Nanobody substitutions against a DUF6036 domain-containing protein

The target is a DUF6036 domain-containing protein from Acidobacteriota.

Target sequence: MKDQIEVLLSVVRVLDDLQIPYIVVGSVASSLQGFSRATADVDIVVDIHLEQAAPLFAALKDEYYIDEQAIRRAISLRRSFNAINFDSLSKIDVYVIKDDEFSRQELERRRLEALLPGDEMGKVYIASPEDTVLSKLRWYRRGGEVSERQLSDVVGVLKVQSGRLDLEHMRAWADRLDVRDLLEQLLKESAII

Starting nanobody, numbered sequentially along the chain: QVQLQESGGGLVQAGGSLRLSCVASGRKFSDYNNVWFRQAPGKERKFVAAILDGRLRYAESVKGRFTISRDNAKNTVHLQMNSLKPEDTAVYYCHSFKINSSDEYWGKGTQVTVSS

Here is the predicted structure of the unmutated complex.
Amino acid sequence: MKDQIEVLLSVVRVLDDLQIPYIVVGSVASSLQGFSRATADVDIVVDIHLEQAAPLFAALKDEYYIDEQAIRRAISLRRSFNAINFDSLSKIDVYVIKDDEFSRQELERRRLEALLPGDEMGKVYIASPEDTVLSKLRWYRRGGEVSERQLSDVVGVLKVQSGRLDLEHMRAWADRLDVRDLLEQLLKESAII
Amino acid sequence: QVQLQESGGGLVQAGGSLRLSCVASGRKFSDYNNVWFRQAPGKERKFVAAILDGRLRYAESVKGRFTISRDNAKNTVHLQMNSLKPEDTAVYYCHSFKINSSDEYWGKGTQVTVSS
Repeated sequence: MKDQIEVLLSVVRVLDDLQIPYIVVGSVASSLQGFSRATADVDIVVDIHLEQAAPLFAALKDEYYIDEQAIRRAISLRRSFNAINFDSLSKIDVYVIKDDEFSRQELERRRLEALLPGDEMGKVYIASPEDTVLSKLRWYRRGGEVSERQLSDVVGVLKVQSGRLDLEHMRAWADRLDVRDLLEQLLKESAII
Repeated sequence: QVQLQESGGGLVQAGGSLRLSCVASGRKFSDYNNVWFRQAPGKERKFVAAILDGRLRYAESVKGRFTISRDNAKNTVHLQMNSLKPEDTAVYYCHSFKINSSDEYWGKGTQVTVSS
């Protein structure tokens, strides 16, 4: 946990210095918003352009195993690349933001949150709880619907955030993302509706 | 089909030494990053030693005591463990991967038990 937090904060600091907008997503987000679990990978979505590839590589290459051509390919194809901290071997998966309306609204709705209680200097932008749920359901469906971990993460967010979720937003987007059936099932299982 | 097989584990007294080996079939270790991990009962799996992009890396708890090496002719990665402590008791796993790829493999692990 401390190694992952330290690595996440160091990478986010580089992204901020380069003025690259980002969102922390995945199990780090769902752990902060729902049921915490110890084996969370670090996943970051970035709004990065090709001219930023060389500066990003230069800023990270001394501390991270990272491939500049992989960054360039990820930007061009709107895919992902990895970075691995040489000292801790903590892995960060960096996803280039998709060029679609869901991704734009996810970026706009991001929240600044502390990774550790009371740590004002350790704040990062994290996906909203609504968008954390929506993203995980989309990943679950596209991944062959086999990950009990993804569903458990979603249930945790729904239960912990109960009463504070924008259900209208979630339902409208679940329709557009073709995961409405999954959302309604999990809302019912979580005793939200 | 790639398979990784660890060997060399066992029971040893504190202060002793063990040499772990990992043999790969189907792929050359020289084309991959190579890592030893360990997992103590009830604990998370933790990094021990690595050959990462040609660089040797060690967890702070094992620096000066453990040495990772690779024998390309035998397609084998080794972990020489000296000055063993009870805290080193764990199942040790061999791991190989390529960055930015789904190409990764794990061994089944070998038990190391260090008695006080």

Nothing here is measured: all structures and effects on binding are computed predictions.

The mutant R57Q+I99R ranks far worse than the starting nanobody, which remains the template. In the template, binder R57 in CDR2 rests on target F86, and binder I99 in CDR3 lies against target Y65, N82 and I84. The mutant has no reliable bound arrangement. A charged arginine plausibly suits that largely nonpolar patch poorly, although its effect cannot be separated from that of R57Q.

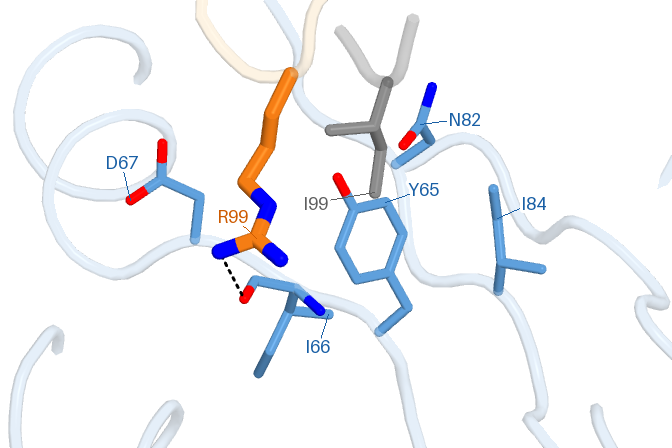
I99R near target Y65, N82 and I84, with the old side chain in gray, the new one in orange and target residues in blue. Throughout, dashed lines are the polar contacts of just the one model drawn; the discussion ignores those that don't recur across predictions.

L52V+D53F+R57M+N100M is predicted to be severely damaging and is dropped. In the template's CDR2, L52 touches target F86 and L89, D53 touches target Y65, and R57 meets target F86. Binder N100 in CDR3 sits against target A70 and F81 and hydrogen bonds with target N82. No dependable complex emerges for the mutant. Methionine cannot reproduce asparagine's side-chain hydrogen bonding, which may be part of the problem.

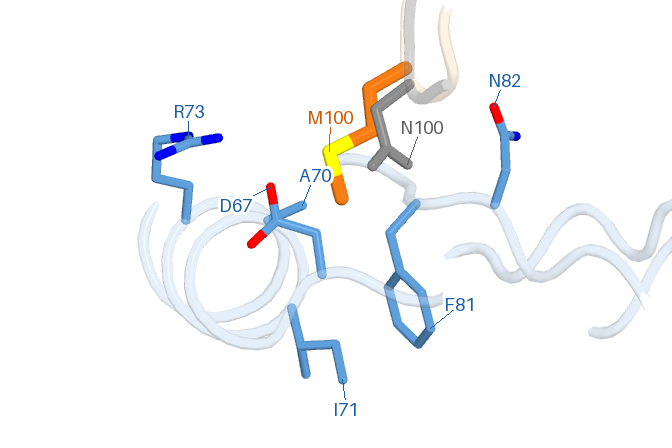
N100M overlaid on the template's pose, near target A70, F81 and N82.

D53G+I99L ranks better and becomes the template. Binder L99 keeps the contacts isoleucine made with target Y65, N82 and I84, and also reaches target I66. Binder D53 lay against target Y65, whereas glycine only grazes it. The gain may come from leucine's different branching fitting the patch better, from removing a carboxylate beside an aromatic ring, or from both.

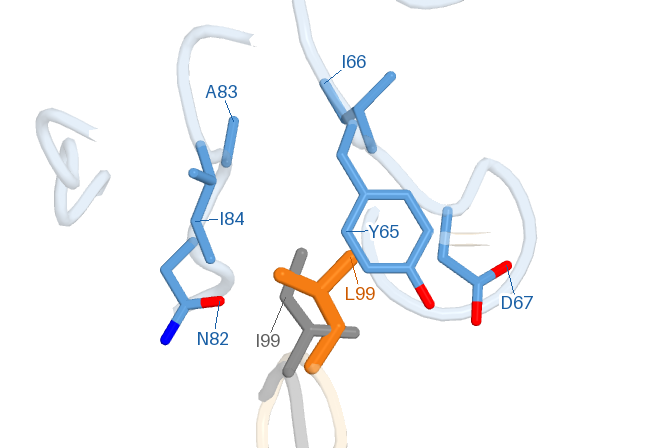
I99L among target Y65, I66, N82 and I84.

N33F+N100T is predicted to destabilize the complex strongly, so the template stays. In that template, N33 in CDR1 both touches and hydrogen bonds to target Y65, and N100 bonds to the backbone of target N82. The mutant cannot be placed with confidence. Phenylalanine has no polar group to offer the tyrosine, and threonine is shorter than asparagine and branched, so either substitution could disrupt a polar anchor.

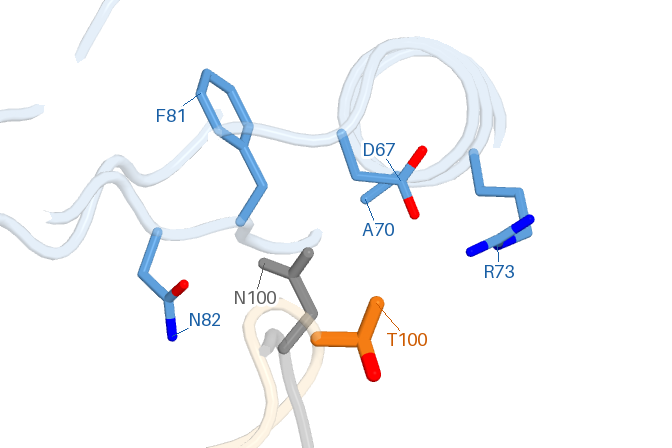
N100T near target A70, F81 and N82.

F29L+R57S is predicted to be advantageous, and both substitutions are carried forward. Binder position 29 in CDR1 has no lasting target contact before or after. At binder position 57, arginine's packing on target F86 gives way to a hydrogen bond from serine to that residue's backbone. Binder R55 also gains a hydrogen bond to the backbone of target D62. These bonds are a plausible source of the improvement, though F29L could contribute indirectly.

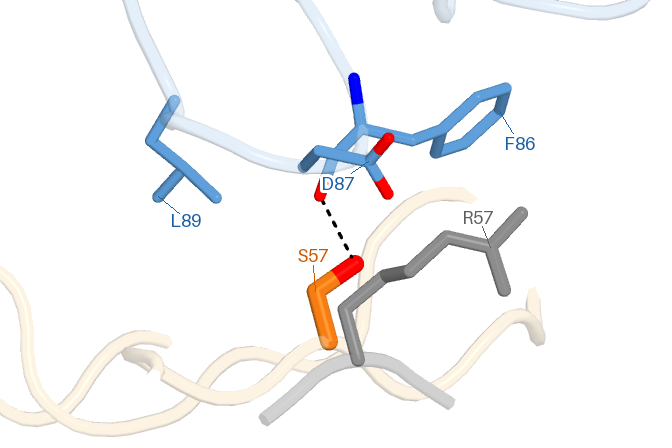
R57S beside target F86, D87 and L89.

L52Y+G53P+S57P+N100E ranks far below the template and is discarded. Binder L52 now lies against target Y65, F86 and L89, and tyrosine may be too bulky for that space. The prolines restrict the CDR2 backbone, and P57 has no hydroxyl to bond with target F86. Glutamate puts a charge where binder N100 meets target A70, F81 and N82. With no trustworthy pose, these possibilities cannot be told apart.

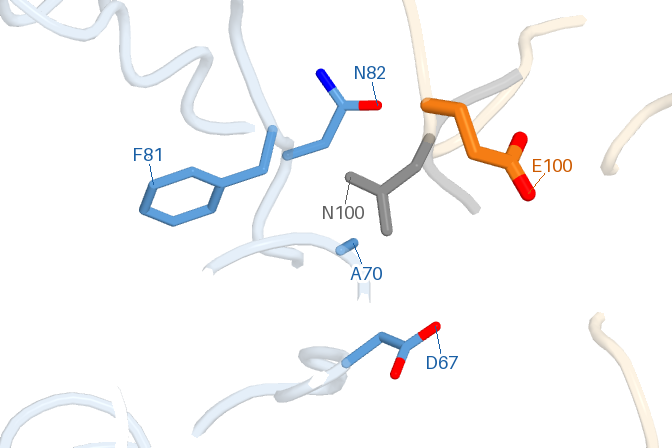
N100E near target D67, A70, F81 and N82.

K28R+L56I is predicted to be tolerated, ranking about level with the template, which is kept. Neither binder position 28 in CDR1 nor 56 in CDR2 touches the target consistently, before or after. Both substitutions preserve the side chain's character, one basic and one aliphatic, which fits the lack of effect.

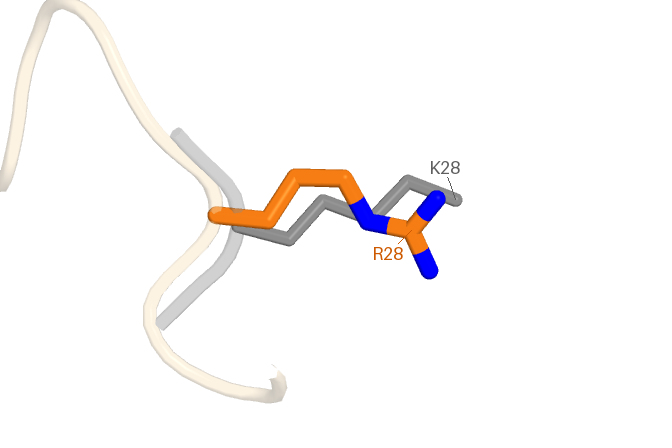
K28R, with no target residue near enough to be drawn.

N33D+S57K ranks worse and is not kept. Binder D33 retains both the packing and the hydrogen bond to target Y65. Binder K57 lies on target F86 but loses serine's bond to its backbone, and the bond from binder R55 to the backbone of target D62 also disappears. This resembles the earlier arrangement with R57, suggesting that a long basic side chain is less suitable here. The new charge at binder position 33 may also carry a cost.

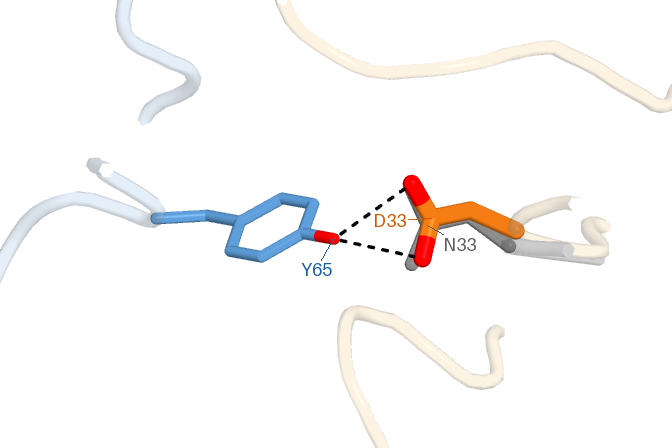
N33D beside target Y65.

L52F+G53D+S57Y+K98I is predicted to be highly damaging, leaving the template unchanged. No convincing complex is found. Aromatic rings replace both binder L52, which fits against target Y65, F86 and L89, and the small S57, which bonds to the backbone of target F86, so crowding is a reasonable guess. G53D restores the starting aspartate near target Y65, while binder K98 in CDR3 has no regular target contact to lose.

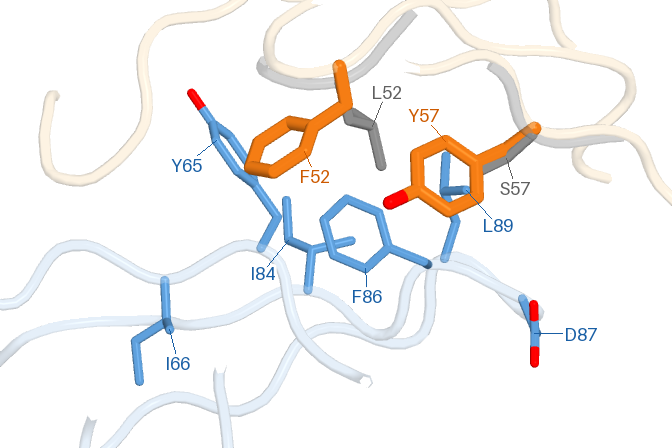
L52F and S57Y overlaid on the template's pose, near target Y65, F86 and L89.

With N33R+L52I+G53N+S57R, the ranking is far worse and the template is retained. The mutant's placement is uncertain. Three of the altered binder positions, 33, 52 and 53, border target Y65, so a long arginine, a differently branched isoleucine and a new asparagine all have to fit around one ring. S57R also removes the hydroxyl that can bond to the backbone of target F86. No single cause stands out.

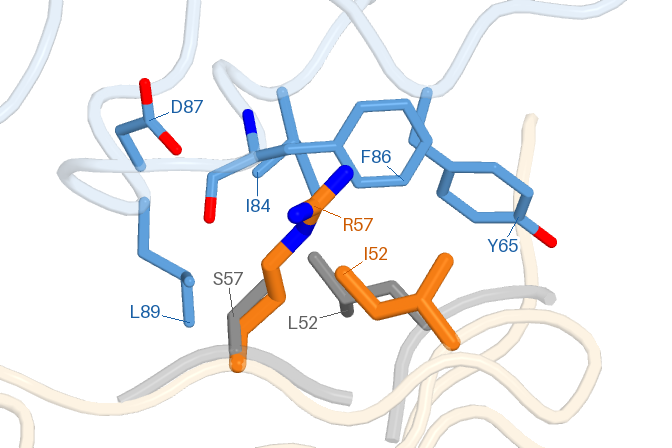
L52I and S57R overlaid on the template's pose, near target Y65, F86 and L89.

R55Y+N100M ranks far worse and is set aside. In the template, R55 bonds to the backbone of target D62 and rests on target F86, while N100 bonds with target N82. The mutant is modelled in a different pose, with binder Y55 against target Q4, I5, V28 and T39, and binder M100 against target Q33, R111, E113, I126 and P129. Losing polar anchors in both CDR2 and CDR3 may leave too little to specify the original site.

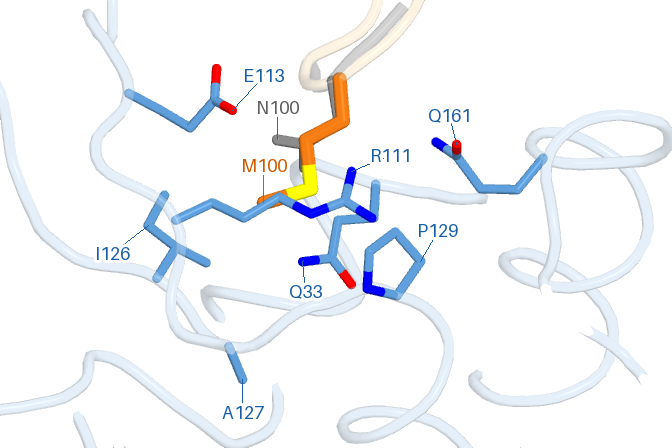
N100M with the template binder overlaid on the mutant's pose, near target Q33, R111, E113, I126 and P129.

K28R+Y32L+K98I+D103E ranks better, and all four substitutions enter the template. Binder positions 28 and 32 in CDR1 and 98 and 103 in CDR3 make no persistent target contact in either design, so the contacts do not explain the gain. An effect on loop shape is possible. K28R was earlier part of a neutral pair, but none of the four is tested alone.

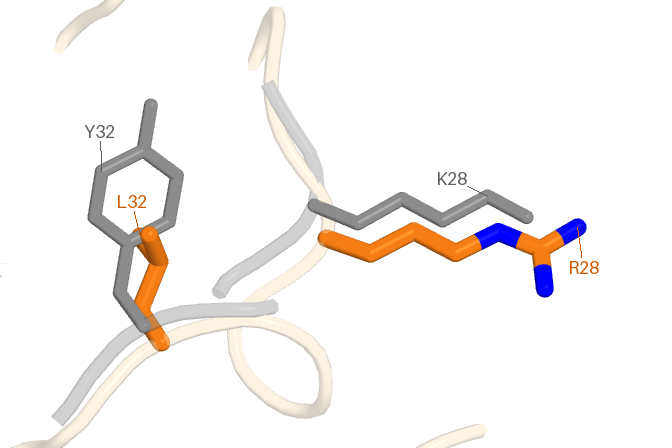
K28R and Y32L, with no target residue within drawing distance.

L52F+G53D is predicted to destabilize the complex markedly and is not adopted. Binder F52 still touches target F86 and L89 but loses leucine's contact with target Y65, which binder D53 now touches. Framework F47 of the binder also loses its contact with target S88. Because the starting nanobody accommodates D53, the larger ring at position 52 is a natural suspect, but the aspartate may share the cost.

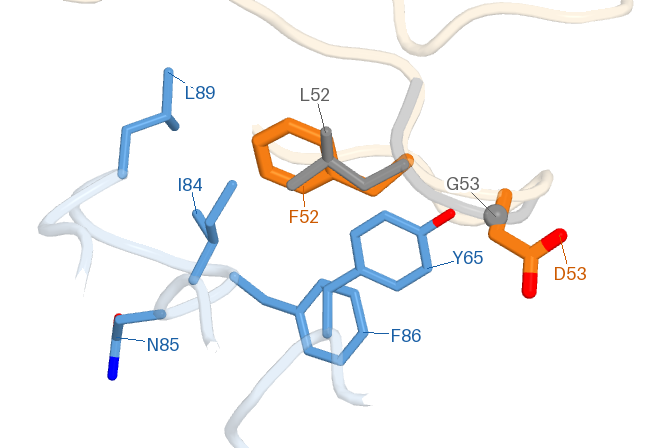
L52F and G53D near target Y65, F86 and L89.

N33S+S57P ranks about the same as the template, which stays in place. Binder S33 keeps the hydrogen bond to target Y65 but loses the packing. Binder P57 trades the bond to the backbone of target F86 for packing on target F86 and L89, and binder F47 gains a contact with target D87. These changes may offset each other. The serine bond at position 57 thus appears dispensable, and proline there is unlikely to be the sole reason L52Y+G53P+S57P+N100E fared poorly.

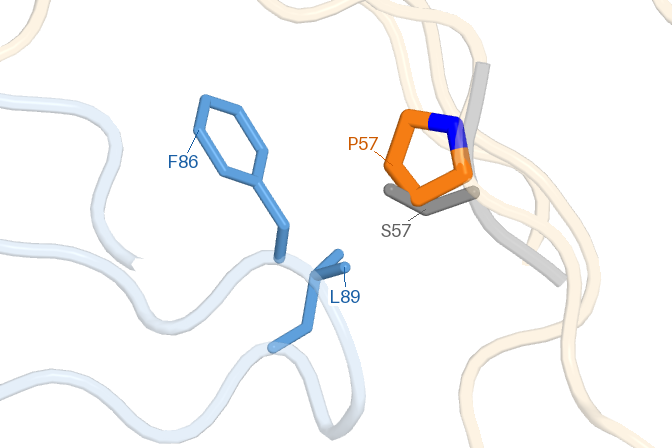
S57P beside target F86 and L89.

L52Y+R55M+S57A+F97D is predicted to be very damaging and is dropped. It yields no credible bound structure. Tyrosine enlarges binder L52, which lies against target Y65, F86 and L89. Methionine and alanine lack the polar groups with which binder R55 and S57 can bond to the backbones of target D62 and F86. F97D in CDR3 puts a charge where a ring covered the nonpolar target I84. Any of these could contribute.

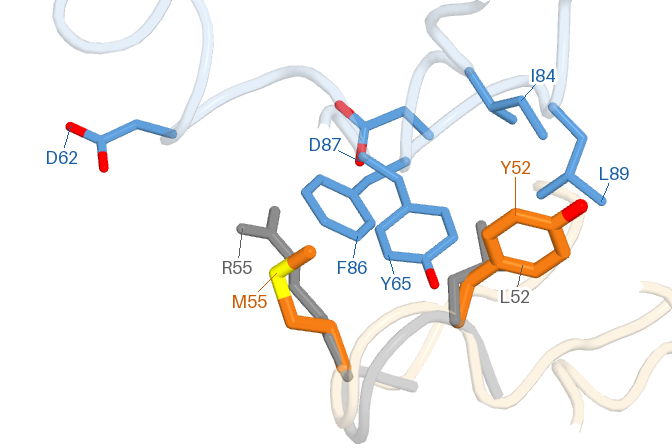
L52Y and R55M overlaid on the template's pose, near target D62, Y65, F86 and L89.

The best design overall carries K28R+F29L+Y32L+D53G+R57S+K98I+I99L+D103E. It ranks far better than the starting nanobody, and its interface is predicted with confidence.

Final sequence: QVQLQESGGGLVQAGGSLRLSCVASGRRLSDLNNVWFRQAPGKERKFVAAILGGRLSYAESVKGRFTISRDNAKNTVHLQMNSLKPEDTAVYYCHSFILNSSEEYWGKGTQVTVSS

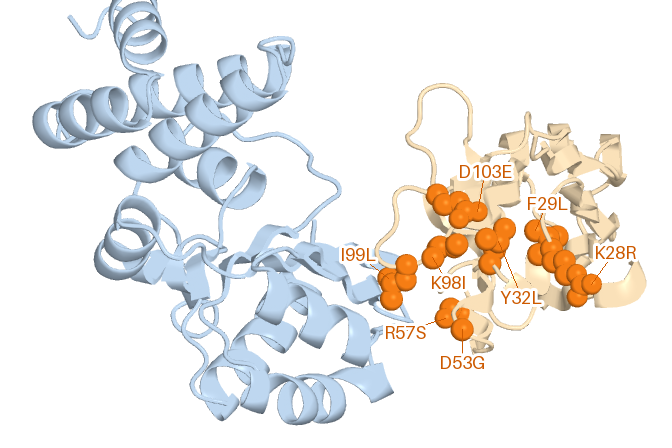
The final complex, with the target in pale blue, the binder in pale orange and side chains that differ from the start as orange spheres.

The predictions favor a binder that covers the target's nonpolar patch at Y65, I84, F86 and L89 with closely fitting hydrophobic side chains. Binder V35, F47, A50 and L52 gather on target L89, with L52 also reaching target Y65 and F86. Binder F97 covers target I84, and binder L99 spans target Y65, I66, N82 and I84. Leucine is favored at both 52 and 99, and every mutant that replaces L52 ranks far worse.

Around this patch, the predictions favor a few polar anchors: binder N100 bonding to the backbone of target N82, binder R55 bonding to the backbone of target D62, and a small neutral hydrogen-bonding residue at binder position 33, asparagine or perhaps serine, for target Y65. Compact residues appear to suit the rest of the CDR2 contact, with glycine at 53 and serine, or possibly proline, at 57.

The predictions argue against aromatic rings at binder position 52, long side chains at 57, bulky ones at 33, charges at 97 or 99, and replacing R55 or N100. Every substitution is tested in combination, so these preferences are inferences from groups of changes.